Client: The target is a bacterial DUF4440 domain-containing protein: MKKAILLAAIAATTACTSLHVPPSNAELKQQVADTERAFAGTMAKRDHQAFVTFLADETIFYSGSKALRGKDTVAAEWKAFYEKPEAPFSWEPDQVEVLDSGTLAHSSGPVRDPQGKVTARFNSVWRLEAPGKWRIVFDKGERVCDCKKQ

The starting binder is a nanobody: EVQLVESGGGLVQPGGSLRLSCAASGRTFSINTMAWYRQAPGKGRELVAGINIYNVTNYADSVKGRFTISRDNAKNTLYLQMNSLRPEDTAVYYCAAATGYFFAPSVVTEEDYDYWGQGTLVTVSS

Modelled complex:
């Protein structure tokens, strides 16, 4: 009985490594703010097709208590806002926060009528779907309350 | 509390026109979406037209091209311009208002409206 000891040479495989620095939280905040501005820009440009490109496939938009579920439903319901030459409203972000994971963000800001009066605030939740590519997964607006009393 | 009062109903011949008005009073700042509904004798109440605070509109198929909904937010008044009236347009017309923040007026259903007027009768008769 002779046991043959096989010495297996472990070849170290050199993995091709590239130096990759993940975006900072501040850089991700800037990406989301720019994404929201480009999203709002679709309304100003009357570009419904561009609007649709910002939607996640599973996006949920609220209209009052009703949830509009999915990209196709949201695209169809929002088409009416893009039909006239004058935009019915505008918006811009004034708050942006990104999770420490960098995978989800929340943005909010004023919604204005064509005369510049603030009528509501928007709330968007964005999902990072590829480097530099954010898609909206939730949208919910809320009225500016004029419930002030004495 | 919102109060809605319709006016402008009456008797008109087929092919005629009427303009309905609905004056809103009370806590009108809370209104996002308004609509006209109608109810013919022996029928359920049906949507005629809806409008949101941004003047995005929807219409029942039976009235498209003949009726125009509009609103004056400064006066808190809703309008319905009814042209080319037909006998089948005979109904009590109701003004309705919702406080929910509905961007998509086409998804709003009758039960979403919080406030209703008493109605105004439109009779289209030859």
């Amino acid at each position: 009985m002779k046991k043959a000891i096989l010495l297996a040479a472990i070849a170290a495989t050199t993995a091709c490594t590239s130096l990759h620095v993940p975006p900072s939280n501040a850089e991700l905040k800037q990406q989301v703010a720019d994404t929201e501005r480009a999203f709002a820009g679709t309304m100003a440009k009357r570009d419904h097709q561009a609007f649709v490109t910002f939607l996640a496939d599973e996006t949920i938009f609220y209209s009052g208590s009703k949830a509009l579920r999915g990209k196709d439903t949201v695209a169809a319901e929002w088409k009416a806002f893009y039909e006239k030459p004058e935009a019915p409203f505008s918006w811009e972000p004034d708050q942006v926060e990104v999770l420490d994971s960098g995978t989800l963000a929340h943005s909010s800001g004023p919604v204005r009528d064509p005369q510049g009066k603030v009528t509501a605030r928007f709330n968007s939740v964005w999902r990072l779907e590829a480097p530099g590519k954010w898609r909206i997964v939730f949208d919910k607006g809320e009225r500016v309350c004029d419930c002030k009393k004495q | 509390e919102v109060q809605l009062v319709e006016s402008g109903g009456g008797l008109v011949q087929p092919g005629g026109s009427l303009r309905l008005s609905c004056a809103a009073s009370g806590r009108t700042f809370s209104i996002n979406t308004m609509a006209w509904y109608r109810q013919a004798p022996g029928k359920g109440r049906e949507l005629v037209a809806g409008i949101n605070i941004y003047n995005v509109t929807n219409y029942a198929d039976s009235v498209k091209g003949r009726f125009t909904i509009s609103r004056d937010n400064a006066k808190n008044t809703l309008y319905l311009q009814m042209n080319s009236l037909r006998p089948e347009d005979t109904a009590v017309y109701y003004c309705a208002a919702a406080t929910g923040y509905f961007f998509a007026p086409s998804v709003v259903t009758e039960e979403d409206y919080d406030y209703w007027g008493q109605g105004t009768l439109v009779t289209v008769s030859s």

Consultant: Every structure and binding outcome here comes from computation, not experiment.

Client: Numbering sequentially along each chain, what does Phe103Leu do in the binder's CDR3?

Consultant: Phe103 rests against target Phe81 and Phe89, and its backbone hydrogen-bonds to target Ser63. The substitution is predicted to improve binding, so this variant becomes the incumbent, the design to beat. Leucine keeps those contacts and adds target Trp78, while binder Tyr54 picks up target Asp113. A smaller aliphatic side chain may fit better among these aromatic rings.

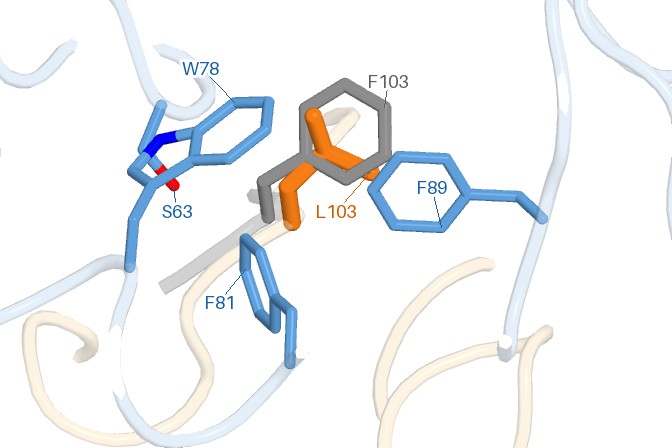
Phe103Leu, with the old side chain gray, the new one orange, and target Ser63, Trp78, Phe81 and Phe89 blue. Throughout, dashed lines are the polar contacts of just the one model drawn; the text goes by what most predictions agree on, which may be fewer bonds.

Client: What about Tyr101Met, in the same loop?

Consultant: Tyr101 lies against target Ala120, Gly141 and Arg143 and shares a backbone hydrogen bond with Gly64. The modelled interaction gets much weaker, and tyrosine stays. Methionine keeps all these partners, so the contacts explain little. Perhaps a flexible chain covers this surface less well than a flat ring.

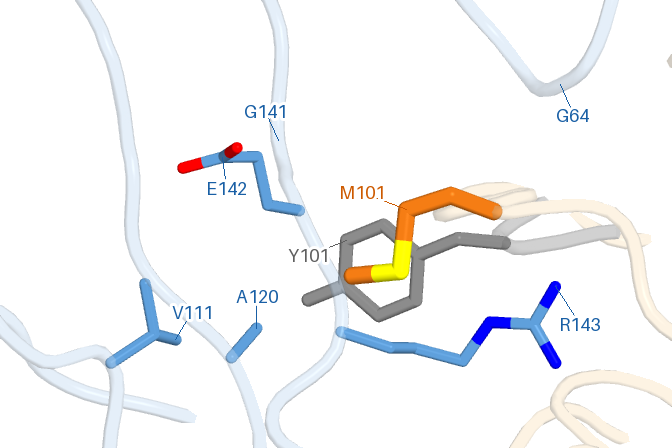
Tyr101Met beside target Gly64, Ala120, Gly141 and Arg143.

Client: How does Leu103Lys compare with the incumbent?

Consultant: Leu103 sits among target Trp78, Phe81 and Phe89. Predicted affinity falls, so leucine is retained. Lysine touches the same rings and forms a salt bridge with target Asp139, but loses the backbone bond to Ser63. Burying a charge in such hydrophobic surroundings probably costs more than the ion pair repays.

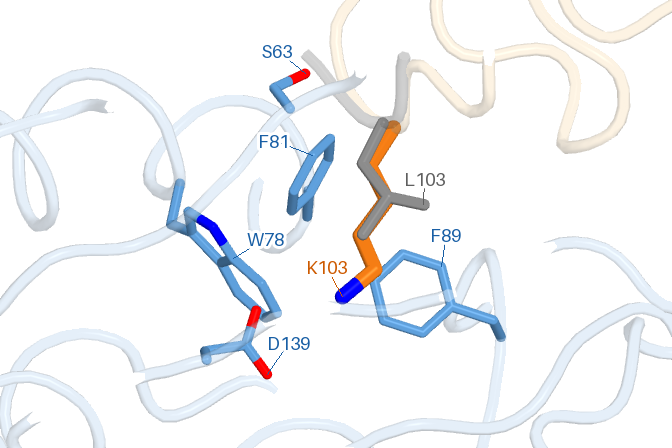
Leu103Lys with target Ser63, Trp78, Phe81, Phe89 and Asp139.

Client: And Arg27Lys, in CDR1?

Consultant: Arg27 has no lasting contact with the target. Predicted binding is essentially unchanged, and the incumbent stands. Lysine finds no regular partner either, as one might expect when a positive side chain replaces another outside the contact surface.

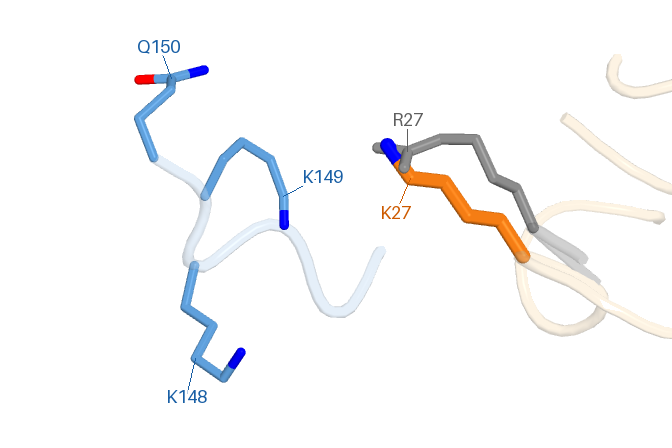
Arg27Lys with target Lys148, Lys149 and Gln150.

Client: What happens with Tyr101Ser?

Consultant: This removes the ring that covers target Ala120, Gly141 and Arg143. The substitution is computed to be highly unfavorable and is dropped. The variant cannot be placed reliably on the target, so its contacts are unknown. Serine is presumably too small to cover that patch.

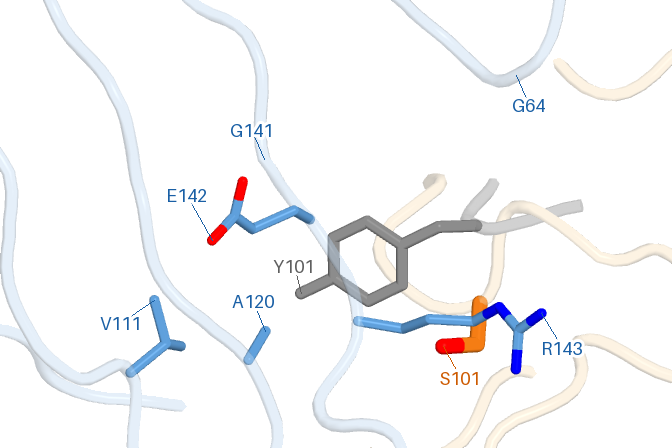
Tyr101Ser with target Gly64, Ala120, Gly141 and Arg143.

Client: How about Ala104Val, further along CDR3?

Consultant: Ala104 offers only a backbone hydrogen bond to target Ser63. Predicted affinity rises, and Val104 joins Leu103 in the incumbent. Valine preserves the bond and also presses against target Ser63, Glu77 and Phe81. Its extra methyl groups likely fill space between the target's strand and helix.

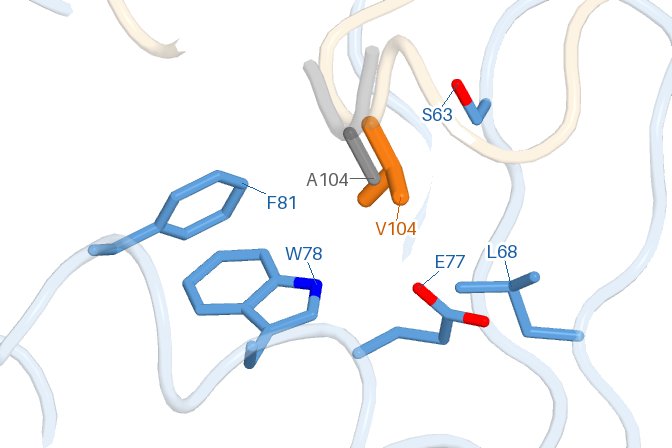
Ala104Val among target Ser63, Leu68, Glu77, Trp78 and Phe81.

Client: And Val104Asn at that position?

Consultant: Val104 touches target Ser63, Glu77 and Phe81. This variant is far inferior by the score, so valine remains. Asparagine still meets Phe81 and hydrogen-bonds to the backbone of Glu77, but lets go of Ser63, and contacts shift elsewhere. A polar amide seems a poor match for a space that suits a compact hydrophobic group.

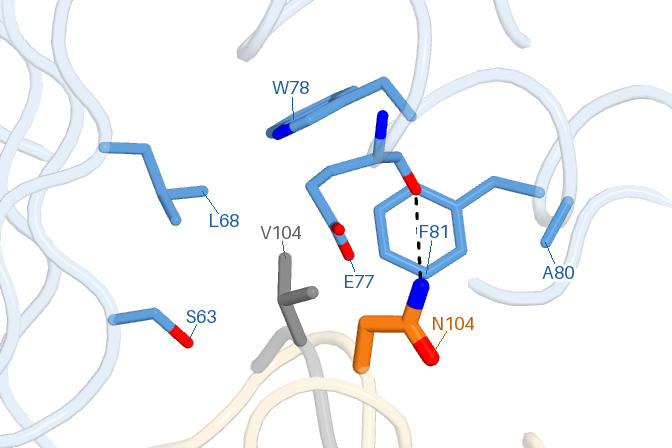
Val104Asn with target Ser63, Glu77, Ala80 and Phe81.

Client: Turning to CDR2, what does Tyr54Thr do?

Consultant: Tyr54 leans on target Pro88, Phe89, Asp113 and Thr119, with a hydrogen bond to Thr119. The substitution is predicted to impair binding severely and is not kept. No dependable arrangement of the complex emerges. Threonine has a hydroxyl too, but probably lacks the reach and surface of the ring.

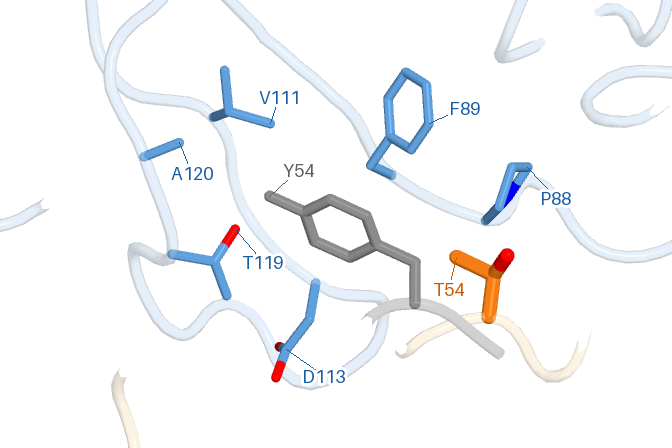
Tyr54Thr with target Pro88, Phe89, Asp113 and Thr119.

Client: What is the prediction for Tyr101Arg?

Consultant: In the incumbent, Tyr101 spans target Ala120, Gly141, Glu142 and Arg143. Predicted affinity falls sharply, leaving tyrosine in place. The modelled complex is too uncertain to assign contacts. Length evidently does not replace the ring, and a positive charge near target Arg143 may add a penalty.

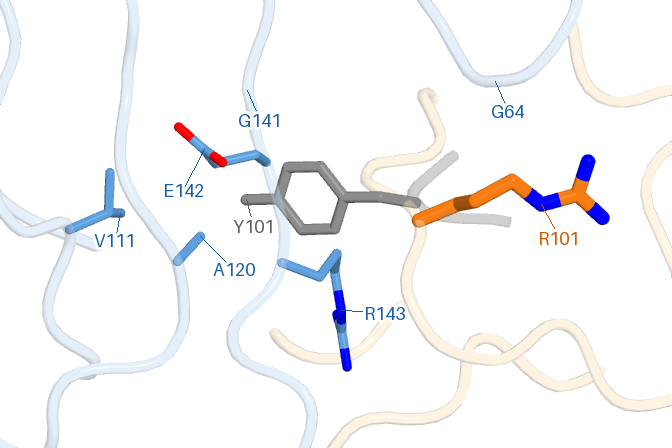
Tyr101Arg with target Ala120, Gly141, Glu142 and Arg143.

Client: And its neighbor, Phe102Asn?

Consultant: Phe102 lies over target Ser63, Gly64 and Lys66. The modelled interaction gets far weaker, so the incumbent holds. This variant has no trustworthy placement either. A small polar side chain plausibly cannot replace the broad face that phenylalanine lays over this stretch.

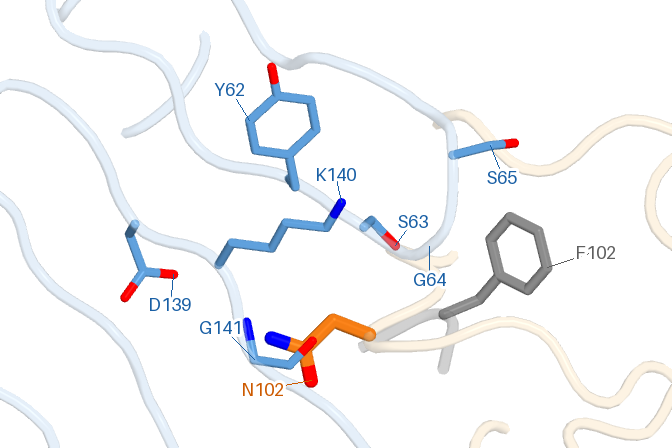
Phe102Asn, laid onto the incumbent's pose, with target Tyr62, Ser63, Gly64 and Ser65.

Client: What about Gly100Glu + Leu103Ile, both in CDR3?

Consultant: Gly100 has no consistent target partner, while Leu103 contacts target Trp78, Phe81 and Phe89. The pair is superior by the score, and both substitutions enter the incumbent.

Glu100 settles against target Gly64 and Ser65, hydrogen-bonding to both the backbone and side chain of Ser65. Ile103 keeps target Phe81, Phe89 and the backbone bond to Ser63, and trades contact with Trp78 for packing against Ser63. Elsewhere, binder Ile53 and Val56 gain contacts, while binder Phe29 and Thr109 lose hydrogen bonds. The bonds to Ser65 may anchor the loop, but neither substitution can be credited alone.

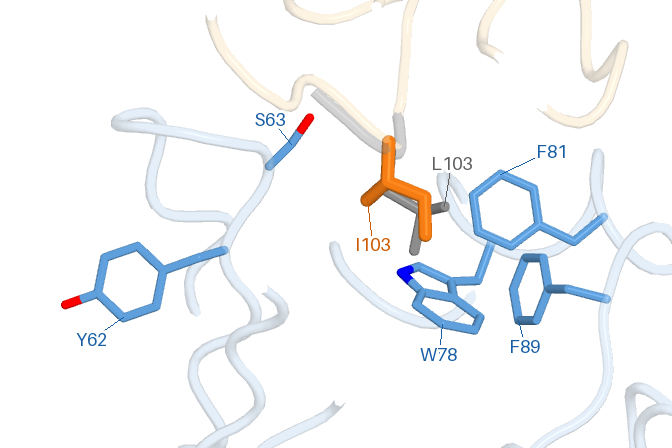
Leu103Ile with target Tyr62, Ser63, Trp78, Phe81 and Phe89.

Client: How does Tyr54Asn fare?

Consultant: Tyr54 now touches target Pro88, Phe89 and Thr119, still hydrogen-bonding to Thr119. The substitution is computed to be strongly unfavorable and is set aside. Asparagine retains only Phe89, and binder Val56 and Tyr101 also lose contacts. As with threonine, a short polar side chain appears unable to bridge the target's loop and strand.

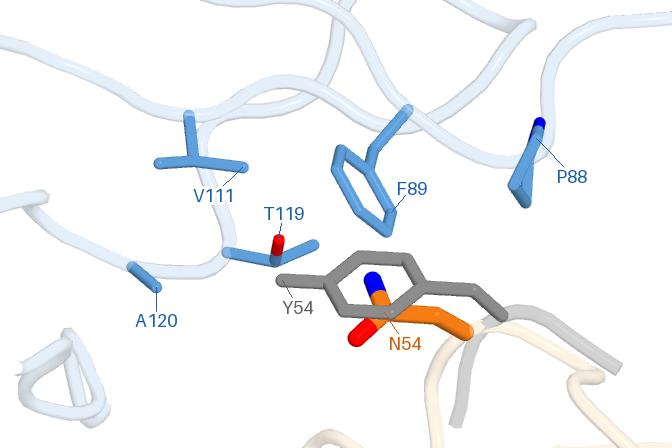
Tyr54Asn with target Pro88, Phe89 and Thr119.

Client: What comes of Ile31Asp + Glu100Phe?

Consultant: Ile31, in CDR1, only grazes target Arg143, and Glu100 holds target Ser65 through hydrogen bonds. Together the substitutions are predicted to impair binding greatly, and neither is carried forward.

Asp31 remains at the fringe of Arg143. Phe100 still covers target Gly64 and Ser65, but its ring cannot make those hydrogen bonds. Target Arg143 also loses binder Asn32 and Ile53 and ends up near the like charge of binder Arg27. Either disturbance could be responsible, and this variant does not separate them.

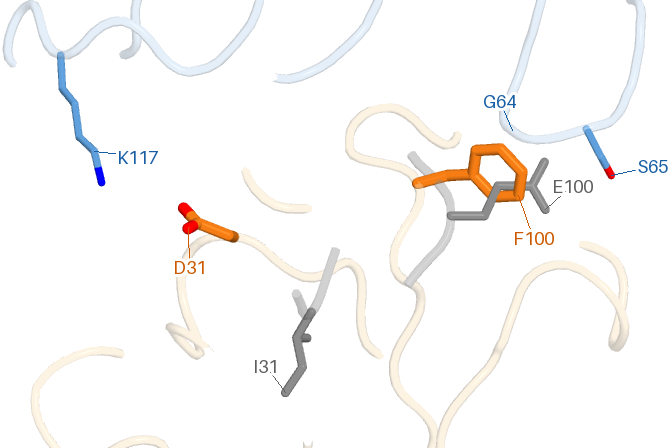
Ile31Asp + Glu100Phe with target Gly64, Ser65 and Lys117.

Client: And Val107His, in CDR3?

Consultant: Val107 rests against target Lys66. The variant is inferior by the score, so valine stays. Histidine makes a backbone hydrogen bond to Lys66 and moves its packing to target Leu68, while binder Ile103 swaps target Phe89 for Trp78. The bulkier ring may nudge the loop out of its preferred seat.

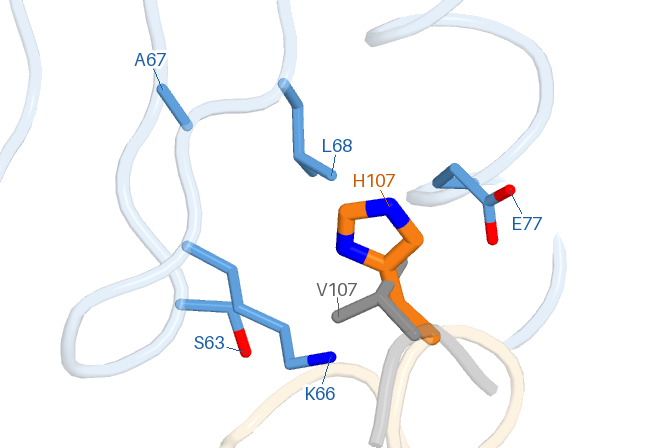
Val107His with target Lys66, Ala67, Leu68 and Glu77.

Client: What does the adjacent Ser106Arg do?

Consultant: Ser106 hydrogen-bonds to Glu77 on the target's helix. Predicted affinity falls steeply, and serine is kept. Arginine lies against Glu77 and forms a salt bridge with it, but binder Ile103 loses its packing against target Ser63 and Phe89. Making room for the long side chain probably unsettles the loop, outweighing the charge pairing.

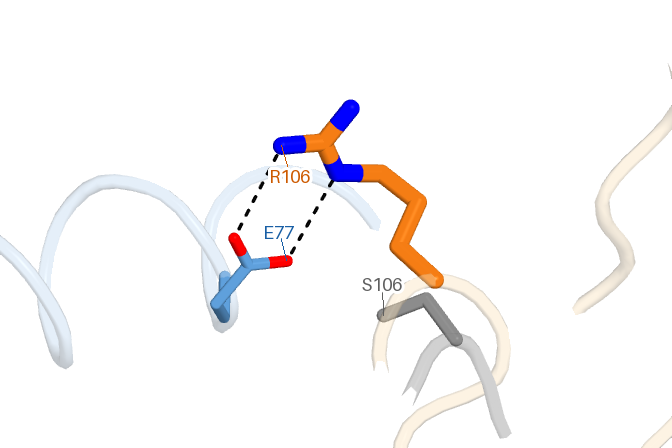
Ser106Arg with target Glu77.

Client: Which design comes out best overall?

Consultant: It carries Gly100Glu + Phe103Ile + Ala104Val relative to the start. Its modelled interaction is much stronger than the starting nanobody's, and its interface is predicted with confidence.

Its sequence is: EVQLVESGGGLVQPGGSLRLSCAASGRTFSINTMAWYRQAPGKGRELVAGINIYNVTNYADSVKGRFTISRDNAKNTLYLQMNSLRPEDTAVYYCAAATEYFIVPSVVTEEDYDYWGQGTLVTVSS

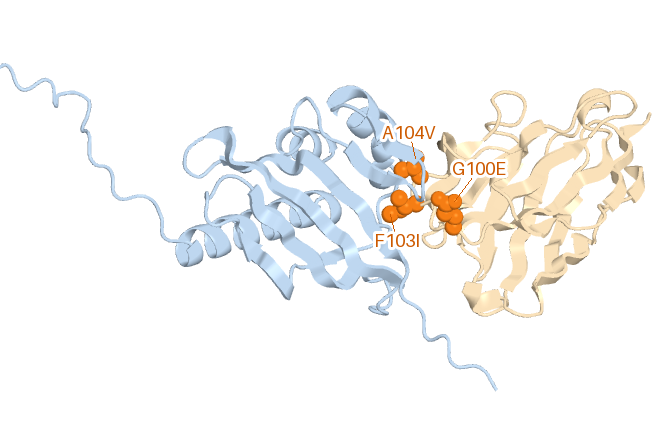
The whole final complex, with the target pale blue, the binder pale orange and the side chains that differ from the start as orange spheres.

Client: So what does this target want from a binder?

Consultant: The predictions favor a CDR3 that follows the target from Ser63 to Lys66, held by backbone hydrogen bonds from binder positions 101, 103 and 104. They prefer aliphatic side chains facing target Phe81 and its neighbors: leucine or isoleucine at 103, and valine at 104. Glutamate at 100 supplies hydrogen bonds to target Ser65, though its benefit is seen only together with Ile103.

They also favor aromatic rings on the binder: Tyr54 between target Pro88 and Thr119, Tyr101 across target Ala120 and Gly141 to Arg143, and Phe102 over target Ser63 and Gly64. Around these, small Ser106 suits target Glu77, while binder Val107 and Asp112 meet target Lys66 with packing and a salt bridge respectively.

They argue against replacing those rings with short or flexible side chains, putting a charge at 103 or an amide at 104, and adding bulk at 106 or 107. A new salt bridge is not enough: at both 103 and 106, it comes with lost contacts and lower predicted affinity.